Client: How does a binder cover a surface where oily side chains sit among charges of both signs? That is the problem on holo-[acyl-carrier-protein] synthase from Streptococcus, and I have an 85-residue minibinder to start from.

Target: MIIGHGIDIESISSITEIYLKKPRFAEKVLTAAEMERFHSLNQRKQMEYLAGRWSAKEAFSKAMGTGIGKLSFLDIEFLNDSKGAPFCSKSPFPGKVWVSISHTGDLAQASIILEENHEEEPT

Starting binder: SPRPAYATVLAEGDDPEKDEIIRMEDIPVDENGEVTEEKKDEVIEEGKRLAVEKGAKRVTVYIKKDGKLKEIKEIEITEEDYENQ

Predicted complex (target, then binder):
Amino acid sequence: MIIGHGIDIESISSITEIYLKKPRFAEKVLTAAEMERFHSLNQRKQMEYLAGRWSAKEAFSKAMGTGIGKLSFLDIEFLNDSKGAPFCSKSPFPGKVWVSISHTGDLAQASIILEENHEEEPT
Amino acid sequence: SPRPAYATVLAEGDDPEKDEIIRMEDIPVDENGEVTEEKKDEVIEEGKRLAVEKGAKRVTVYIKKDGKLKEIKEIEITEEDYENQ
């Protein structure tokens, strides 16, 4: 059963500006594994990656509907599978987390679907 | 009607490992989807209160507009701020 969904759109240039002024921002958004991948990328791809992960974690927050101070972005992790598609490897949500991340021009966007694990799901 | 806004609060202290991002949801907007100056002031004060609660020394508040995170205030936390808690 789908119990939540969220979408978020983020300006890559806005995230870039924040990062250049405060690089520690990335350390509070990206997990250790995400940060490892981030450091392997060139600068342009780093900003796309950071903006994409920020957008996905914002969308996750919207899907969860959590209040102030209840969600740390470091508790949410999105890695890439062998085909390069993002997947949720860690989250505070006990069910399935479906993620899609896309870039176009100066925009990154993400979609999150939260699905409760339920073997009796109607068909 | 326009959806509520979100604010992002970056709370920073002497130990960078204890820095935090705090989200503030359901921020009211006017009929144009804009956060009013009065409401921005309320968000800034609440962000400061939360940062003080976590022992921070600096707080930066961002509000998202048209898909862009915009810094609206950066505040150094003072001894008076802690004493008024």

Consultant: It has to bury nonpolar surface without stranding charges. The binder's strands and loops face a largely helical site, where the target's Ile18, Phe25 and Trp54 lie among lysines, glutamates and Arg24. All structures and outcomes here are computed, not measured. Each mutant is compared with the parent sequence, meaning the best design so far.

Client: Does A11G hurt or help binding?

Consultant: Neither, by prediction. This first-strand position has no lasting target contact as alanine or glycine, so the lost methyl group apparently matters little. The parent sequence stays.

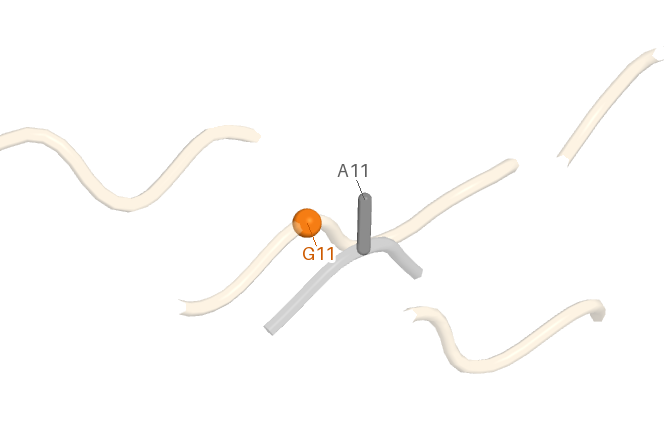
A11G, with no target residue near enough to draw; close-ups show old side chains in gray, new ones in orange and target residues in blue. Each close-up shows one of several predicted models, with close polar atoms joined by dashes; only those that persist from model to model count as bonds in the text.

Client: Does E45R reduce affinity?

Consultant: No, predicted affinity seems steady. The charge reverses on the binder's helix, where neither side chain engages the target, and we leave the edit behind.

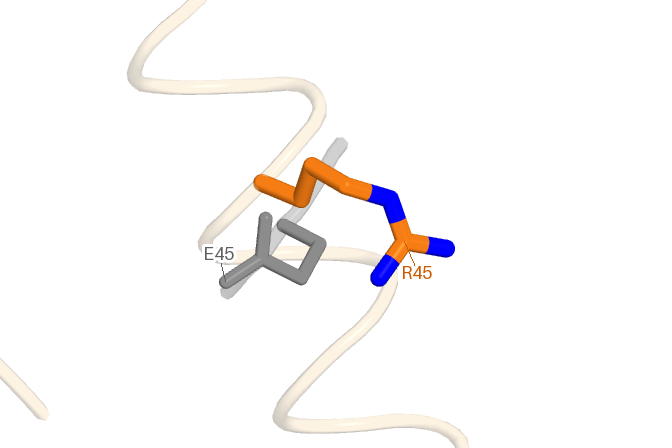
E45R, with no target residue near enough to draw.

Client: Which binds more strongly, Y62R or the parent sequence?

Consultant: The parent sequence, in the prediction. The binder's Tyr62, on the third strand, rests against the target's Ile18. Arginine keeps that contact and adds a salt bridge to the target's Glu10 and a hydrogen bond to its Ser14. But the binder's Gly67 loses its backbone hydrogen bond to the target's Ser11, and other packing slips. The new polar contacts probably don't repay the disturbance.

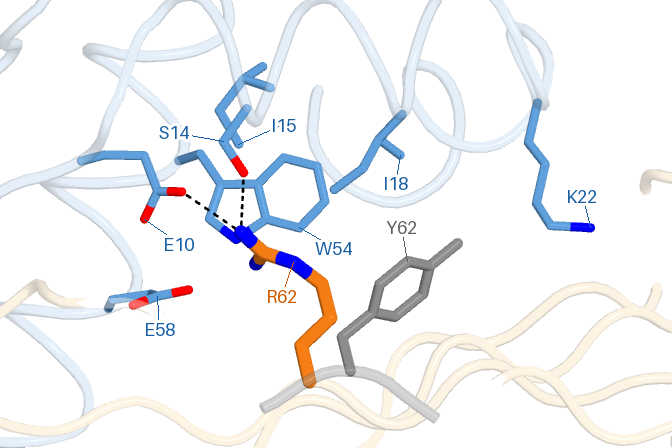
Y62R, with target residues including Glu10, Ser14 and Ile18.

Client: If we introduce P16E and R58E together, should we expect improvement?

Consultant: Yes, improvement is expected. On the third strand, the binder's Arg58 sits against the like charge of the target's Lys22, and glutamate turns that into a salt bridge. The loop edit looks less favorable: the binder's Pro16 has a backbone hydrogen bond to the target's Lys28, whereas Glu16 lands near the target's negative Glu27. I suspect position 58, though this mutant can't separate them. Both edits enter the parent sequence.

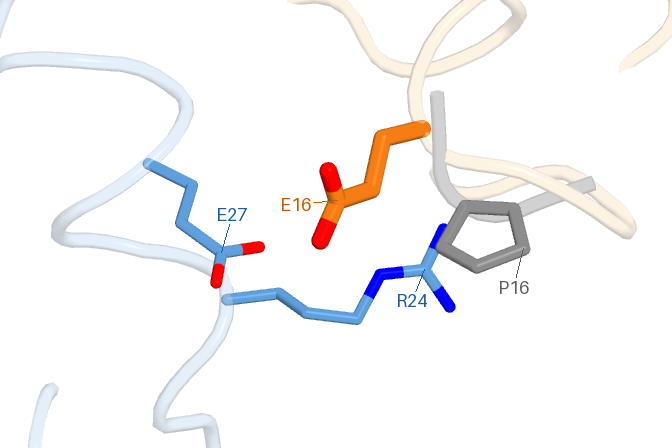
P16E, with the target's Arg24 and Glu27.

Client: Is binding enhanced by E58G?

Consultant: No, predicted binding is diminished. Glycine gives up the salt bridge to the target's Lys22, and although the binder's Glu12 picks up that lysine, it seems not to compensate. Glycine may also loosen the strand. We keep glutamate.

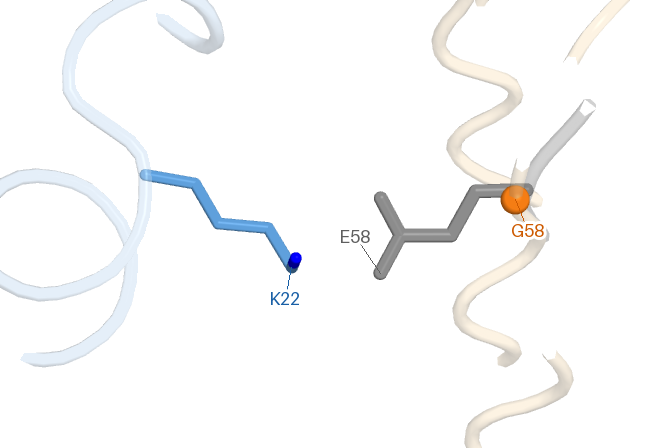
E58G, with the target's Lys22.

Client: Do E12M and E74R together hurt or help?

Consultant: Neither, as modelled. On the first strand, the binder's Glu12 bridges to the target's Lys28; methionine instead lies against the target's Lys22 and Arg24. On the fourth strand, the binder's Glu74 pairs with the target's Lys21 and Lys22, whereas arginine brings a like charge near Lys22. New packing may offset the lost attraction, but the contacts don't settle it. Neither edit is kept.

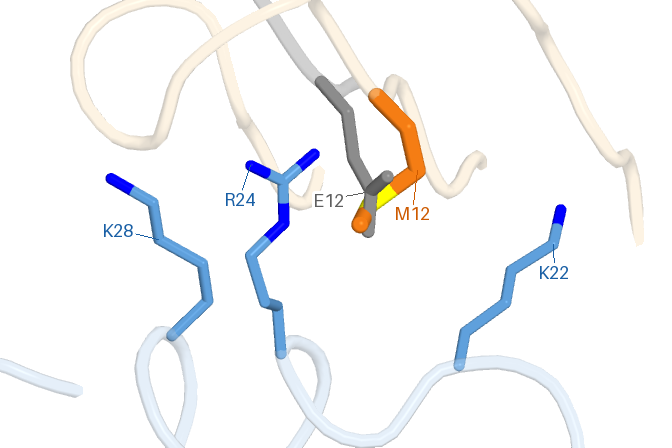
E12M, with the target's Lys22, Arg24 and Lys28.

Client: Does L10R with E12D reduce affinity?

Consultant: Yes, predicted affinity seems to decrease. The binder's Leu10, on the first strand, contacts the target's Phe25, while arginine only grazes the target's Arg24. The shorter Asp12 loses the binder's hold on the target's Arg24 and Lys28, and the binder shifts position. Either edit could be responsible, and both are dropped.

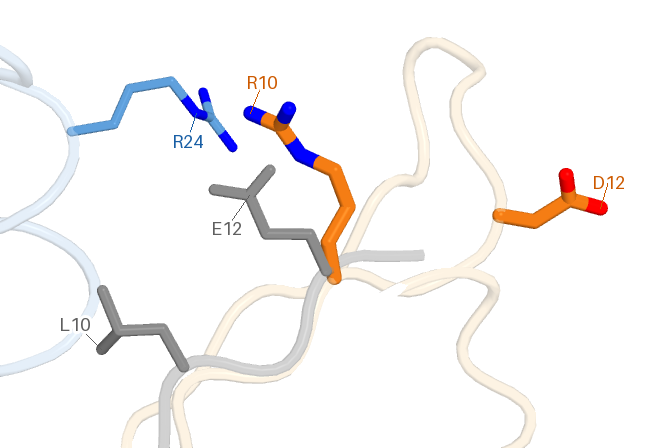
L10R and E12D, with the target's Arg24 and the old binder laid onto the new pose.

Client: How does L10W rank against the parent sequence?

Consultant: The mutant appears stronger in the prediction. Where leucine meets only the target's Phe25, tryptophan also reaches its Lys22, Arg24 and Lys28. A broad aromatic ring can lie against both a phenyl ring and the long stems of basic side chains, which probably explains the gain. The binder's Glu12 also switches its salt bridge from the target's Lys28 to Arg24. This becomes the parent sequence.

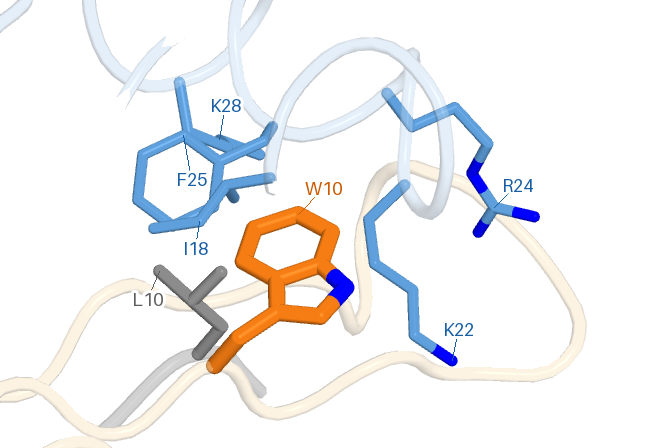
L10W, with the target's Ile18, Lys22, Arg24, Phe25 and Lys28.

Client: Should we expect improvement from M24Q with L69M?

Consultant: No, expect a large decline. Glutamine at the binder's second-strand position 24 keeps methionine's contact with the target's Ile68 and adds its Phe73, but puts a polar group against oily neighbors. At position 69, on the fourth strand, methionine still meets the target's Ile18 and Trp54, but leucine's backbone hydrogen bond to the target's Ser14 disappears. These modest changes don't fully explain so large a drop. We keep neither.

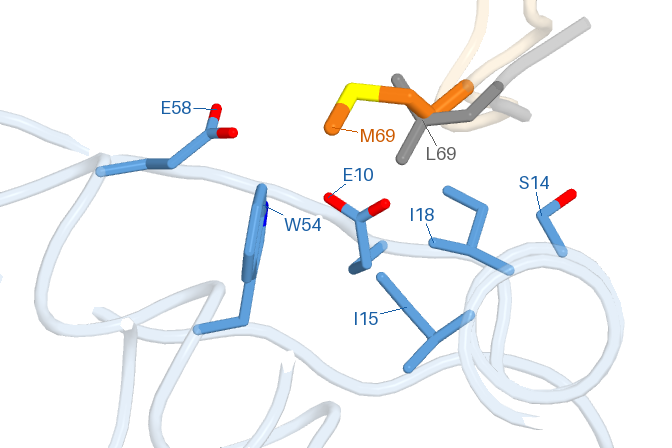
L69M, with target residues including Ser14, Ile18 and Trp54.

Client: Does E25P enhance binding?

Consultant: No, it is predicted to diminish it. The binder's Glu25, in a loop, only brushes the target's Thr66, and proline makes no lasting contact. The cost may be indirect, since the binder's nearby Arg23 loses packing against the target's Glu58 and Phe73. Glutamate stays.

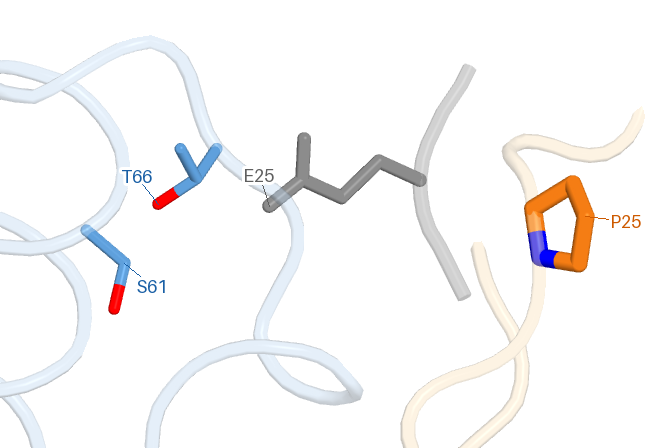
E25P, with the target's Ser61 and Thr66.

Client: Would E16K hurt or help?

Consultant: It helps, by prediction. The binder's Glu16 faces a like charge in the target's Glu27. Lysine forms a salt bridge there and lies along the target's Arg24, though the backbone hydrogen bond to its Lys28 goes. Turning repulsion into attraction is the likely benefit. Elsewhere, the binder's Arg23 gains hydrogen bonds to the target's Ser61 and Ile68 backbone. Lys16 joins the parent sequence.

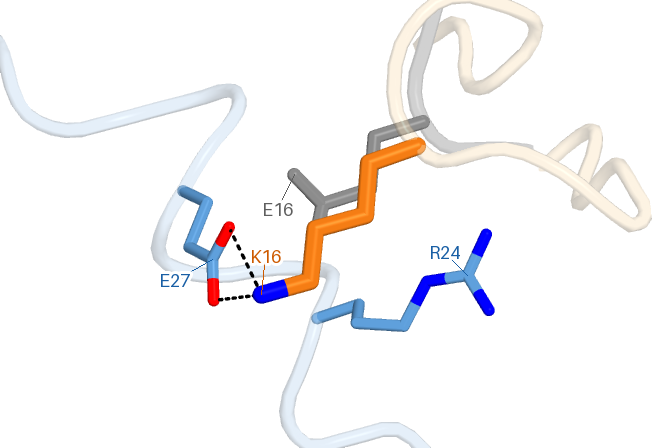
E16K, with the target's Arg24 and Glu27.

Client: Does D15L with E58L reduce affinity?

Consultant: Yes, predicted affinity falls sharply. The binder's loop residue Asp15 only skims the target's Arg24, while its Glu58 bridges to the target's Lys22. Neither leucine finds a partner, and the binder shifts, taking Trp10 off both those target residues. Losing the bridge fits the E58G result, though D15L may contribute. Both are discarded.

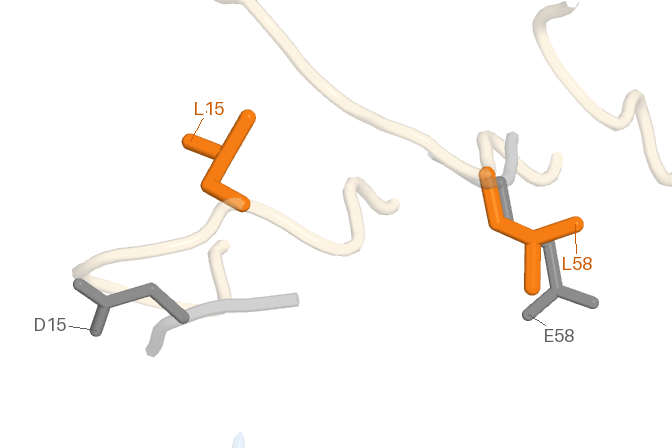
E58L and D15L, with the old binder laid onto the new pose and no target residue near enough to draw.

Client: Between D19Y and the parent sequence, which binds more strongly?

Consultant: The parent sequence, by a wide predicted margin. The binder's loop residue Asp19 bridges to the target's Arg24 and rests against its Lys28. With tyrosine the binder repositions, and the ring ends up at the target's Lys70 and Ser72. A small acid probably helps hold this loop against the basic patch.

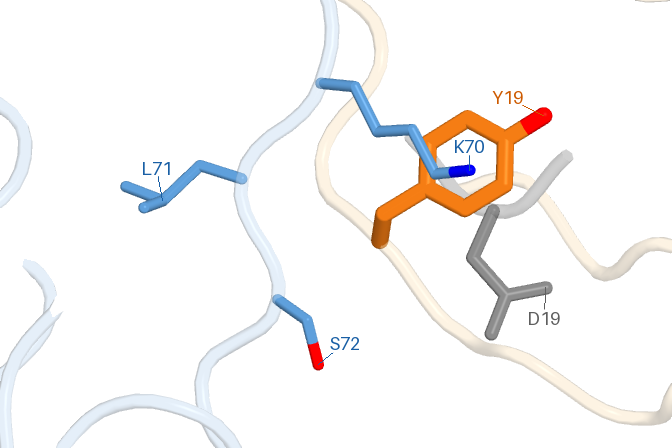
D19Y, with the target's Lys70, Leu71 and Ser72 and the old binder laid onto the new pose.

Client: If we introduce D14G and R23N, should the binder improve?

Consultant: No, expect a steep decline. The binder's loop residue Asp14 has just a glancing contact with the target's Arg24, which glycine loses. The binder's Arg23, on the second strand, does much more. It bridges to the target's Glu58, hydrogen-bonds to its Ser61 and the backbone of Ile68 and Leu71, and lies against its Ile68 and Phe73. Asparagine hardly reaches the target. I suspect that loss, though the edits come together. Neither is kept.

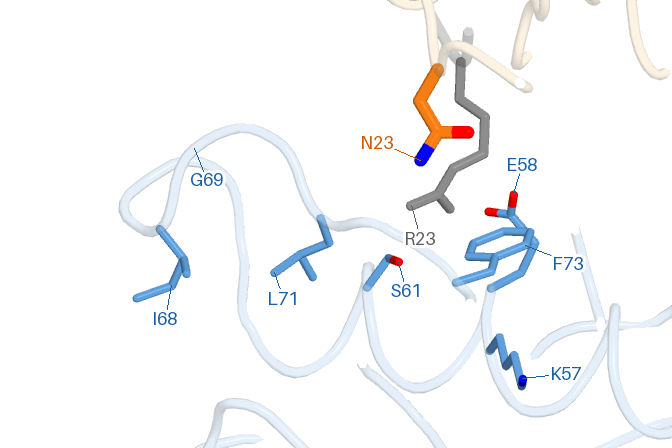
R23N, with target residues including Glu58, Ser61, Ile68, Leu71 and Phe73.

Client: Is binding enhanced by R23H?

Consultant: No, predicted binding is greatly diminished. Histidine retains none of arginine's contacts, so changing this position alone is enough for a large loss. The site seems to need arginine's reach, charge and hydrogen-bond donors, and we keep it.

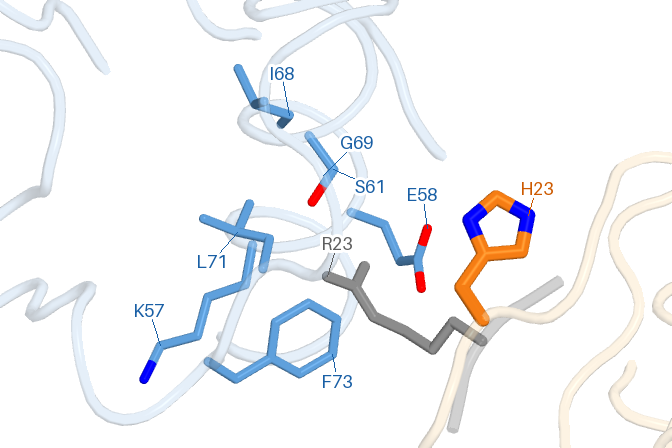
R23H, with target residues including Glu58, Ser61, Ile68, Leu71 and Phe73.

Client: Does E25V hurt or help?

Consultant: It hurts, as modelled. In this parent sequence, the binder's Glu25 lies against the target's Ile68 and hydrogen-bonds to its backbone. Valine does neither, and the binder's Arg23 loses its hydrogen bonds to the target's backbone. As with proline, the harm seems to spread to that arginine, so glutamate remains.

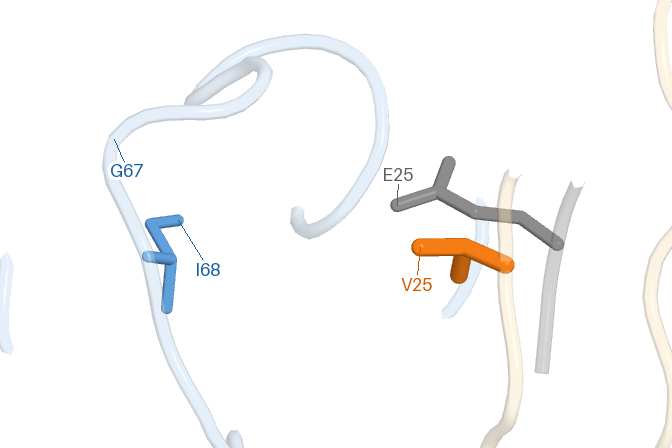
E25V, with the target's Gly67 and Ile68.

Client: Does D19Y combined with K68F reduce affinity?

Consultant: Yes, predicted affinity drops steeply. On the binder's fourth strand, phenylalanine keeps Lys68's contact with the target's Ser11 and adds its Ser14. But Tyr19 again abandons the target's Arg24 for its Lys70 as the binder shifts. D19Y alone gives a large loss, so we learn only that K68F doesn't rescue it. Both are dropped.

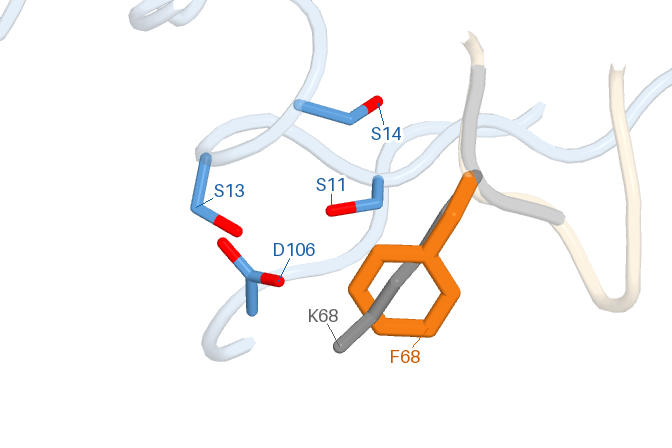
K68F, with the target's Ser11, Ser13, Ser14 and Asp106.

Client: How does K16R with Y62W rank against the parent sequence?

Consultant: The parent sequence is predicted to bind more strongly. The binder's Arg16 keeps lysine's bridge to the target's Glu27 but brings its charge close to the target's Arg24. The binder's Trp62 meets the target's Ile18 just as tyrosine does, while binder contacts with the target's Ile68 are lost elsewhere. Repulsion or extra bulk could be the cause, and neither edit is kept.

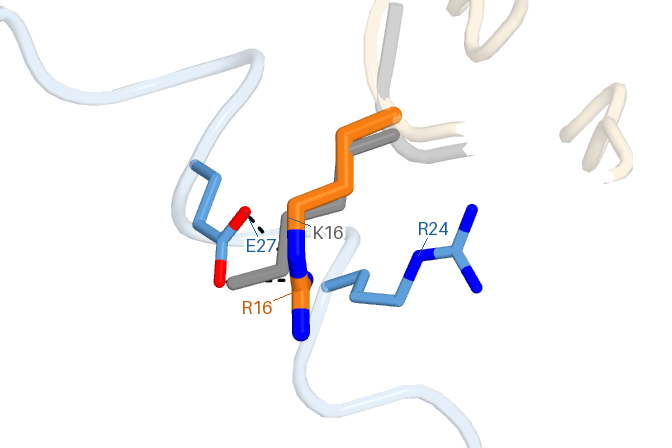
K16R, with the target's Arg24 and Glu27.

Client: Which design comes out best overall?

Consultant: The one carrying L10W, P16K and R58E relative to the start. It is predicted to bind far better than the starting binder, with a confidently modelled interface.

Final binder: SPRPAYATVWAEGDDKEKDEIIRMEDIPVDENGEVTEEKKDEVIEEGKRLAVEKGAKEVTVYIKKDGKLKEIKEIEITEEDYENQ

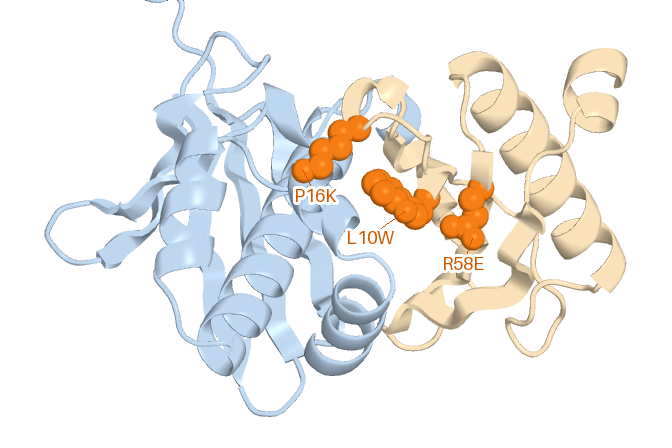
The whole final complex, with the target pale blue, the binder pale orange and side chains that differ from the start as orange spheres.

Client: So what does this target want from a binder?

Consultant: The predictions favor a large aromatic at binder position 10, against the target's Phe25 and its basic neighbors, and arginine at 23, reaching the target's Glu58 and nearby backbone. They favor charges matched locally: aspartate at 19 for the target's Arg24, glutamate at 58 for its Lys22, and lysine at 16 for its Glu27. Glutamate at 25 seems to support the binder's Arg23. The binder's Tyr62 and Leu69 cover the target's Ile18 and are worth retaining, though the case for leucine rests on a combined edit.

They disfavor shortening the binder's Arg23, replacing its acids at 19, 25 or 58 with uncharged residues, and trading Tyr62 for arginine, even though that adds polar contacts.